Biochemist: The target is RNA 2',3'-cyclic phosphodiesterase from unclassified Candidatus Omnitrophota: MLLVLHFTLMYSETLRTFIAIELSEELRQELRKLQQELKQSNIDAKWVKSENIHLTLKFLGNIDLNQIEQTKNILKETSRQVKPFHLHLSGVGAFPKLDYPRVLWVGVDEGENETTEIAKRLEEDLEKIGFQKENRPFSPHLTLARIHGSKNKDKLKSLIQQTTFISKNKTYVDKVTLFKSTLTPKGSIYNIIHQQPLFIV

The starting nanobody, numbered sequentially along its chain, is: QVQLVESGGGLVQPGGSLRLSCAASRSISSIYDVGWYRQAPGKERESVASHYDFEPPYYADSVKGRFTISRDNAKNTVYLQMNSLKPEDTAVYYCTTFHLSRPTASWGQGTQVTVSS

This is the structural model for those sequences.
């Protein structure tokens, strides 16, 4: 009785998850400085904590332990297809556009092809286990903030237009990470479920 | 892209409650930031609430403590529970989604909420 109940509870448990590329601390510090500059606009936004900034490859949502194991196997296969590479950040803007911003972003120049290839392979393989594939191409970017409303959007636009962002540092990408997200009153805490090294055997 | 259809609007007395629903035409998932905006006559459209699975919900200061956003990804539906309604909450309420990986926005046609005695 007790063992069966315990197993049933564990089996139904889900974790809120996503797959991402981690940044070096040096890049996170550069992005934090950029965020502080853009905060001068007083745009009404939720700013991503600098320790949480990453390059998201795929959102999985709430998945159970079986799906976690299936995802780890997919990561292992994907990692065999892409060598480690350098990630360099360049450009700052807003989606869908500066005049009507919903998300502030930083772009990728070096490493764009590699990240796009990883995202494509993950999406194809994850579809086979039930994750919806997106119809539109992957757009590698790092989210700085999620914008709420239109207050001060013109000030933000002016600041972005006056800002040239080119990172001084690179991240050496030698792994892809499966994260869990825990929601707290103060925001999200991300913990690593699995880190998958990139390599070609 | 995603078609959004709002329902649940109507006429209500001050202090009353309404629950708005927004049905999405396709699966919504954790990659969508979902939300509610409102627009009163002669005013700009303003954000009311938003929900992103990986962050706490956002609420405008004017509605904090009275409104609650939620979503049911299995039913492809977004909700706005509106309690303690005031005349200044009178507006057309729009459901919206924003795809975070493939940055695009979608909007519903809106539902009227009128708070008056």
């Amino acid at each position: 009785m007790l063992l069966v109940l315990h197993f049933t509870l564990m089996y139904s448990e889900t974790l809120r998850t996503f797959i991402a590329i981690e940044l070096s601390e040096e890049l996170r510090q550069e992005l934090r400085k950029l965020q502080q500059e853009l905060k001068q606009s007083n745009i009404d936004a939720k700013w991503v904590k600098s320790e949480n900034i990453h390059l998201t490859l795929k959102f999985l949502g709430n998945i159970d332990l079986n799906q976690i194991e299936q995802t780890k196997n997919i990561l292992k296969e994907t990692s065999r297809q892409v060598k480690p590479f350098h990630l360099h950040l360049s450009g700052v803007g807003a989606f869908p556009k500066l005049d009507y911003p919903r998300v502030l972003w930083v772009g990728v120049d070096e490493g764009e092809n590699e990240t796009t290839e990883i995202a494509k392979r993950l999406e194809e393989d994850l579809e086979k286990i039930g994750f919806q594939k997106e119809n539109r191409p992957f757009s590698p970017h790092l989210t700085l903030a999620r914008i709420h409303g239109s207050k001060n959007k013109d000030k933000l636009k002016s600041l972005i237009q006056q800002t040239t962002f080119i990172s001084k540092n690179k991240t050496y990408v030698d792994k892809v990470t499966l994260f869990k997200s825990t929601l707290t009153p103060k925001g999200s805490i991300y913990n690593i479920i699995h880190q998958q090294p990139l390599f070609i055997v | 892209q995603v078609q959004l259809v709002e329902s649940g609007g109507g006429l209500v007395q001050p202090g009353g409650s309404l629950r708005l629903s927004c049905a999405a035409s396709r699966s919504i998932s954790s990659i969508y930031d979902v939300g509610w905006y409102r627009q009163a006559p002669g005013k700009e459209r303003e954000s009311v609430a938003s929900h992103y699975d990986f962050e706490p919900p956002y609420y405008a200061d004017s509605v904090k403590g009275r409104f609650t956003i939620s979503r049911d990804n299995a039913k492809n539906t977004v909700y706005l529970q509106m309690n303690s309604l005031k005349p200044e909450d009178t507006a057309v309420y729009y459901c919206t989604t924003f795809h975070l990986s493939r940055p695009t926005a979608s909007w519903g046609q809106g539902t009227q909420v009128t708070v008056s005695s």

Structural biologist: All structures and outcomes here are computed predictions, not measurements.

Biochemist: Do F54G and E55D, in CDR2, bring about stronger predicted binding than the starting design?

Structural biologist: Yes, and this pair becomes the current lead. Gly54 gives up the phenylalanine's packing around target Arg16, Phe18 and Phe59, but keeps the backbone hydrogen bond to target Ser188. Where Glu55 only grazed the surface, the shorter Asp55 lies against target Lys46 and forms a salt bridge with Arg146. Acid suits that basic patch, though neither edit can be credited alone.

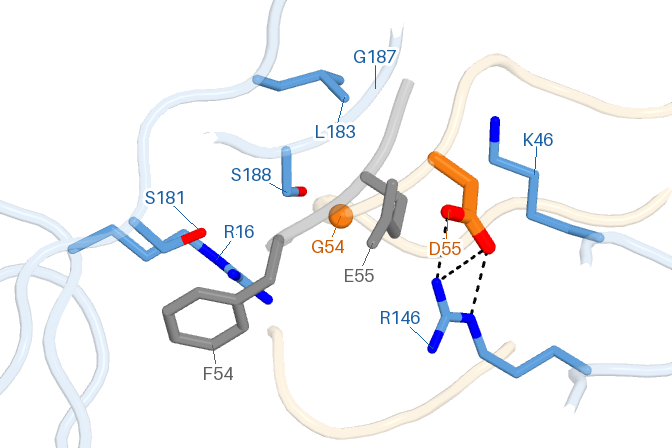
F54G and E55D near target Arg16, Lys46, Arg146 and Ser188, with old side chains gray, new ones orange and target residues blue. The close-ups each come from a single predicted structure, whose polar contacts are dashed; the discussion ignores those that don't recur across predictions.

Biochemist: Is the Y58F variant a stronger predicted binder than the current lead?

Structural biologist: No, about equivalent, so Tyr58 stays. Both rings rest on target His148, and phenylalanine also reaches Gly149. The hydroxyl seems dispensable here.

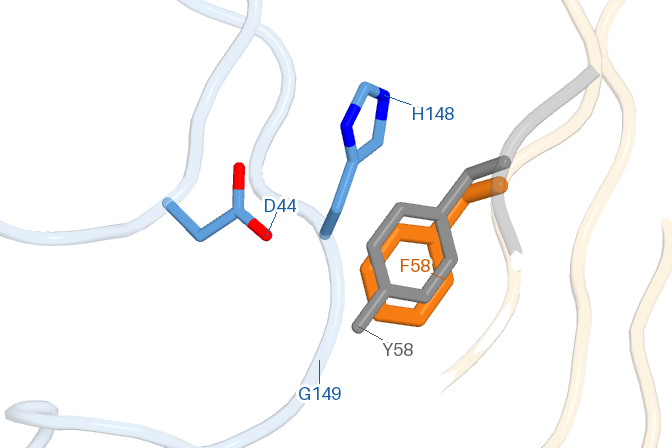
Y58F with target Asp44, His148 and Gly149.

Biochemist: Where does the prediction put Y32F, in CDR1: stronger, weaker or no change?

Structural biologist: No real change, and it is set aside. Neither ring makes steady contact with the target at this stage, so the hydroxyl has little to lose.

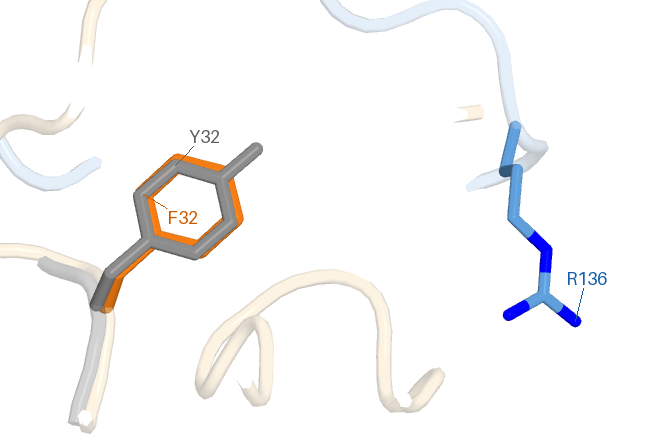
Y32F with target Arg136.

Biochemist: What do R26Q and Y58T do to binding?

Structural biologist: They impair predicted binding and are dropped. Binder residue 26 only brushes the target either way, and Thr58 still touches target His148. Elsewhere, hydrogen bonds from binder Gly54 to target Ser188 and binder Thr96 to target Arg102 disappear, so the cost may be indirect.

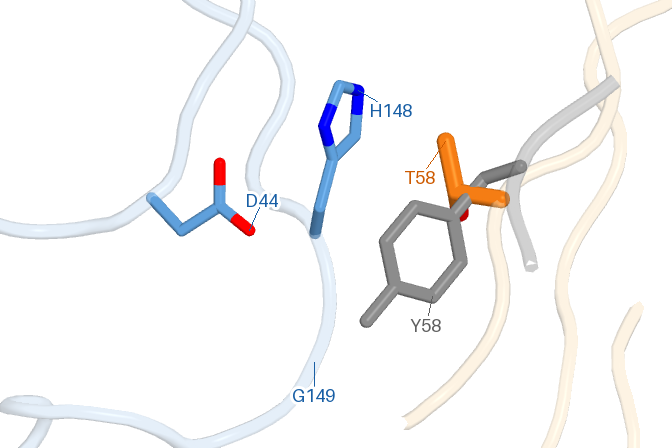
Y58T with target Asp44, His148 and Gly149.

Biochemist: How does a variant with I31D and Y52E compare with the current lead?

Structural biologist: It falls short in predicted affinity. Asp31 largely loses isoleucine's packing on target Phe59. Glu52 gains a salt bridge with target Arg146 but lacks tyrosine's hydrogen bond to Arg16. Binder Asp33 also pairs with that Arg146, while Asp55 lets go. The acids may be competing for one partner, and we keep neither edit.

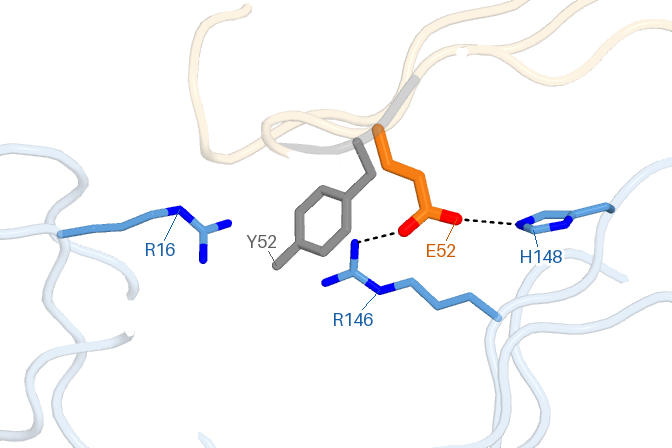
Y52E with target Arg16, Arg146 and His148.

Biochemist: Does A105E, in CDR3, bring about stronger binding?

Structural biologist: Yes, stronger binding is predicted, making this the current lead. Alanine hardly reached target Pro96 and Arg102, whereas glutamate packs against the proline and forms a salt bridge with the arginine. Its added reach and complementary charge probably explain the gain.

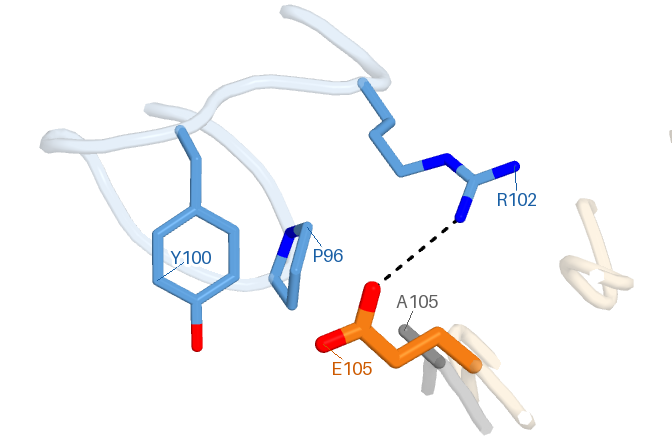
A105E with target Pro96, Tyr100 and Arg102.

Biochemist: Is the variant carrying Y32V and Y52L a stronger binder?

Structural biologist: No, it is predicted to be weaker, and the current lead stands. Binder position 32 has no steady contact before or after. Leu52 still leans on target Arg146 but cannot hydrogen bond to Arg16, and binder Ser30 loses its bond to that arginine too. Those polar losses may matter, though this step cannot separate the edits.

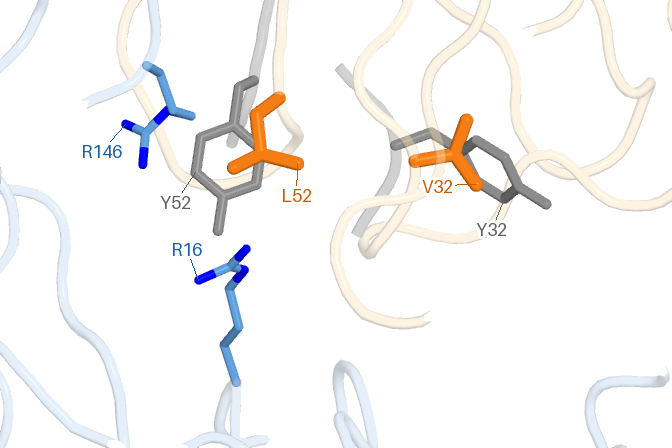
Y52L and Y32V with target Arg16 and Arg146.

Biochemist: Sort T104E for me: stronger, weaker or no change?

Structural biologist: No change in predicted binding, so Thr104 remains. Threonine skims target Arg136, and glutamate merely skims Asn135. Unlike neighbouring Glu105, this CDR3 acid finds no charged partner.

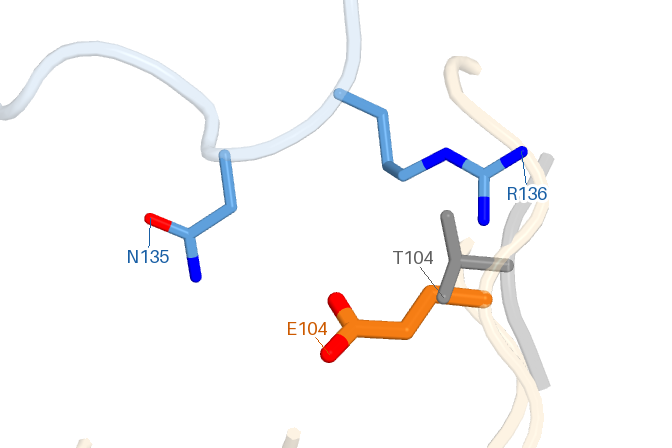
T104E with target Asn135 and Arg136.

Biochemist: Explain what I31G and R102Q do to binding.

Structural biologist: They enhance predicted binding, and both enter the current lead. Gly31 mostly leaves target Phe59. Binder Gln102 loses arginine's salt bridge with target Glu123 and its hydrogen bond to the Arg136 backbone, but packs along target Glu134, Arg136, Pro137 and Phe138. Those changes alone don't explain a gain. However, binder Arg26 now engages target Gln132, Lys133 and Glu134, suggesting that CDR1 settles more favorably. Which edit is responsible is unclear.

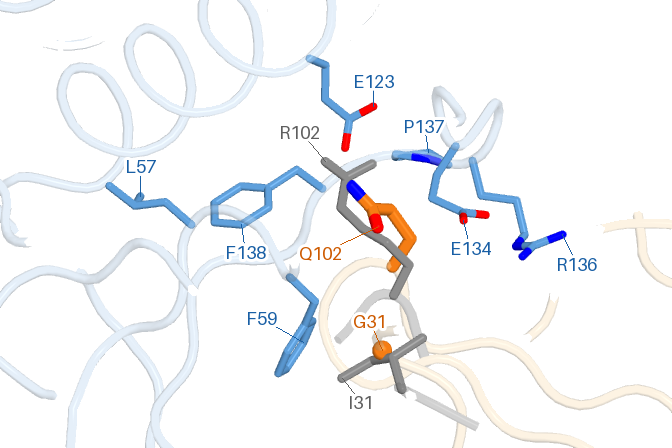
R102Q and I31G with target Phe59, Glu123, Glu134, Arg136 and Phe138.

Biochemist: How does Y32R compare with the current lead in affinity?

Structural biologist: It is predicted to fall short, so Tyr32 stays. In the current lead, that tyrosine both packs against and hydrogen bonds to target Glu134. Arginine substitutes a salt bridge, but binder Ser27 loses its bond to target Gln132, and binder Asp33 its bridge to target Arg146. The new charge pair apparently cannot repay the disruption.

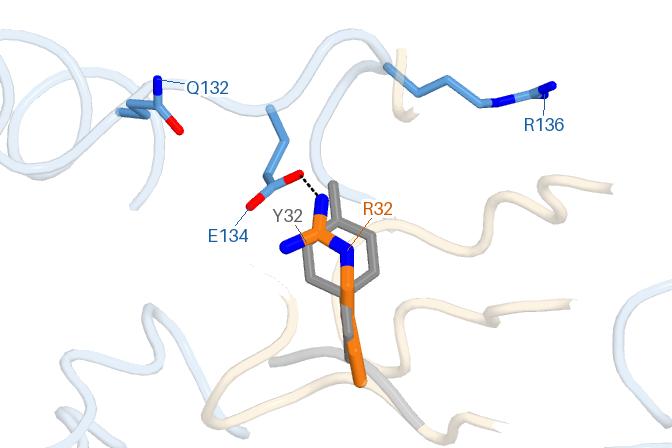
Y32R with target Gln132, Glu134 and Arg136.

Biochemist: Does L100F, in CDR3, strengthen binding?

Structural biologist: No, predicted binding weakens sharply, and we keep leucine. It sits against target Phe59 and Arg146, with a backbone hydrogen bond to His141. Phenylalanine keeps the latter two contacts but trades Phe59 for Val103, while binder Ser47 and Tyr52 lose hydrogen bonds to target His148. I infer that the larger ring fits poorly and shifts the binder.

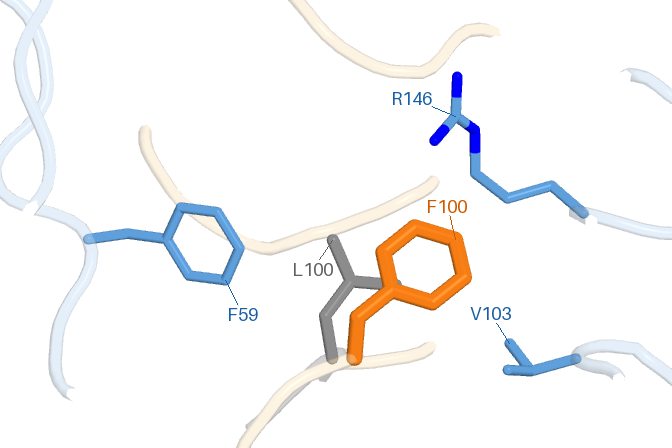
L100F with target Phe59, Val103 and Arg146.

Biochemist: Is H99Y a stronger binder than the current lead?

Structural biologist: No, it is predicted to be equivalent and is left out. Tyrosine keeps histidine's packing on target Glu134 and adds Phe59, but binder Tyr32 and Ser30 lose their packing on those same residues. The exchange seems to cancel out.

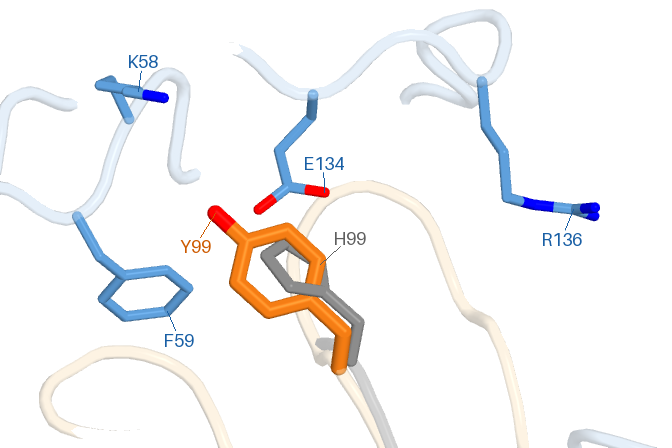
H99Y with target Lys58, Phe59, Glu134 and Arg136.

Biochemist: Which bin does T96M belong in: stronger, weaker or no change?

Structural biologist: Weaker, by prediction, so Thr96 stays. This CDR3 threonine both packs against and hydrogen bonds to target Arg102, while methionine only packs. Binder Ser47 and Tyr52 also lose their bonds to target His148, so threonine's compact shape may matter alongside its hydroxyl.

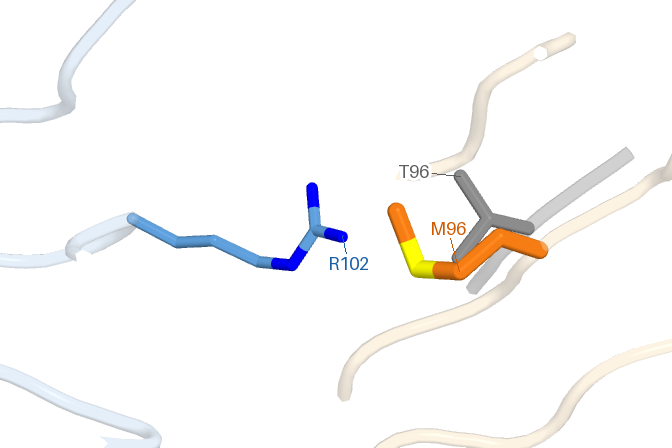
T96M with target Arg102.

Biochemist: What does F98P do to binding?

Structural biologist: It severely impairs predicted binding and is discarded. The CDR3 phenylalanine covers target Phe95, Arg102 and Val103, whereas proline scarcely reaches the arginine. Losing that nonpolar cover probably hurts, and proline's constrained backbone may also distort the loop.

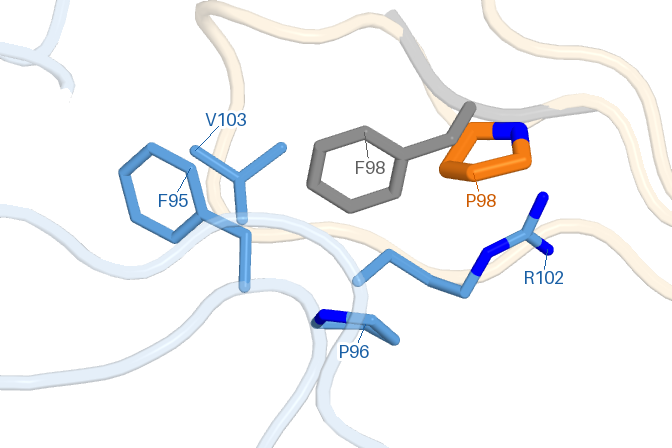
F98P with target Phe95, Pro96, Arg102 and Val103.

Biochemist: How does the variant with D55G and F98L compare?

Structural biologist: It closely matches the current lead in predicted affinity and doesn't replace it. Gly55 gives up the salt bridge with target Arg146. Leu98 loses target Phe95 but still packs on Arg102 and Val103. In this combination, then, neither the acid nor the aromatic ring is essential, and leucine seems to supply bulk that proline lacked.

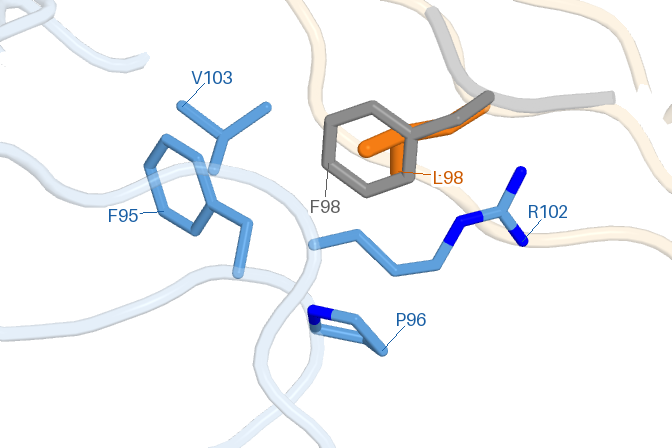
F98L with target Phe95, Pro96, Arg102 and Val103.

Biochemist: Do Y32F and T96N together bring about stronger binding?

Structural biologist: No, predicted binding weakens, and neither is kept. Phe32 loses tyrosine's hydrogen bond and packing with target Glu134. Asn96 preserves the hydrogen bond to target Arg102 but not the packing. Y32F was neutral earlier, when Tyr32 had no steady partner, so that result cannot clear it here. Either edit could contribute.

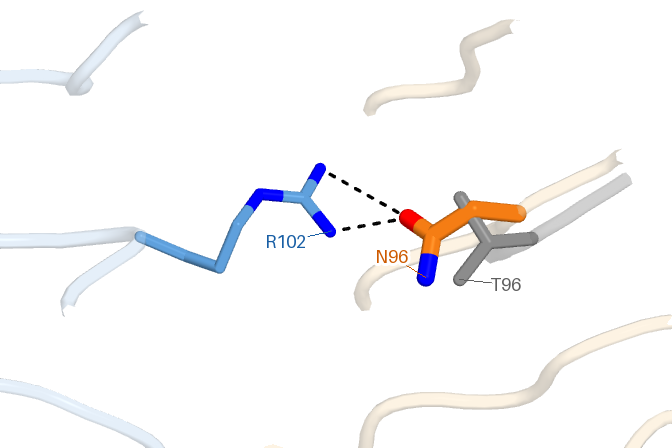
T96N with target Arg102.

Biochemist: Which design comes out best overall?

Structural biologist: The one carrying I31G, F54G, E55D, R102Q and A105E. It is predicted to bind far better than the start, with a confidently modelled interface.

Its sequence is: QVQLVESGGGLVQPGGSLRLSCAASRSISSGYDVGWYRQAPGKERESVASHYDGDPPYYADSVKGRFTISRDNAKNTVYLQMNSLKPEDTAVYYCTTFHLSQPTESWGQGTQVTVSS

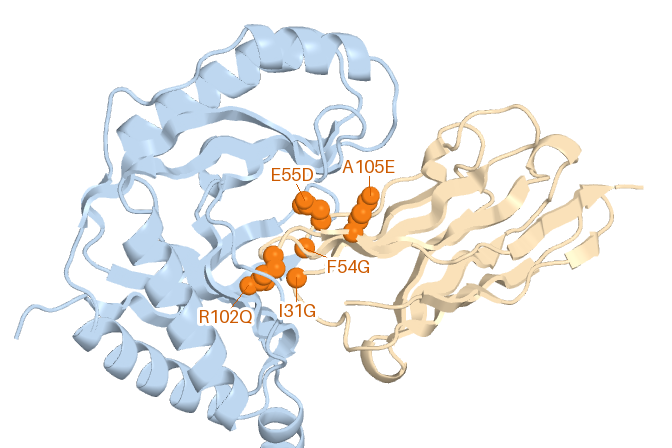
The whole final complex, with the target pale blue, the binder pale orange and side chains that differ from the start as orange spheres.

Biochemist: So what does this target want from a binder?

Structural biologist: The predictions favor acids that can reach its arginines. Binder Glu105 pairing with target Arg102 is the clearest case. Binder Asp53 meets target Arg16, while Asp33 and the apparently replaceable Asp55 meet target Arg146.

In CDR3, they favor compact, polar threonine at 96, a sizeable hydrophobic side chain at 98, and leucine at 100 against target Phe59. Binder Gln102 lies along target Glu134 to Phe138, and Arg26 and Tyr32 hold target Glu134. Around target His148, they favor keeping binder Tyr52 and an aromatic ring at 58, though the evidence against other side chains comes from paired edits. Glycine at binder positions 31 and 54 is likewise supported only in pairs.

Above all, the predictions argue against proline at binder position 98 and phenylalanine at 100. They also disfavor methionine at 96 and arginine at 32: a new salt bridge seems worthwhile only when the surrounding contacts survive.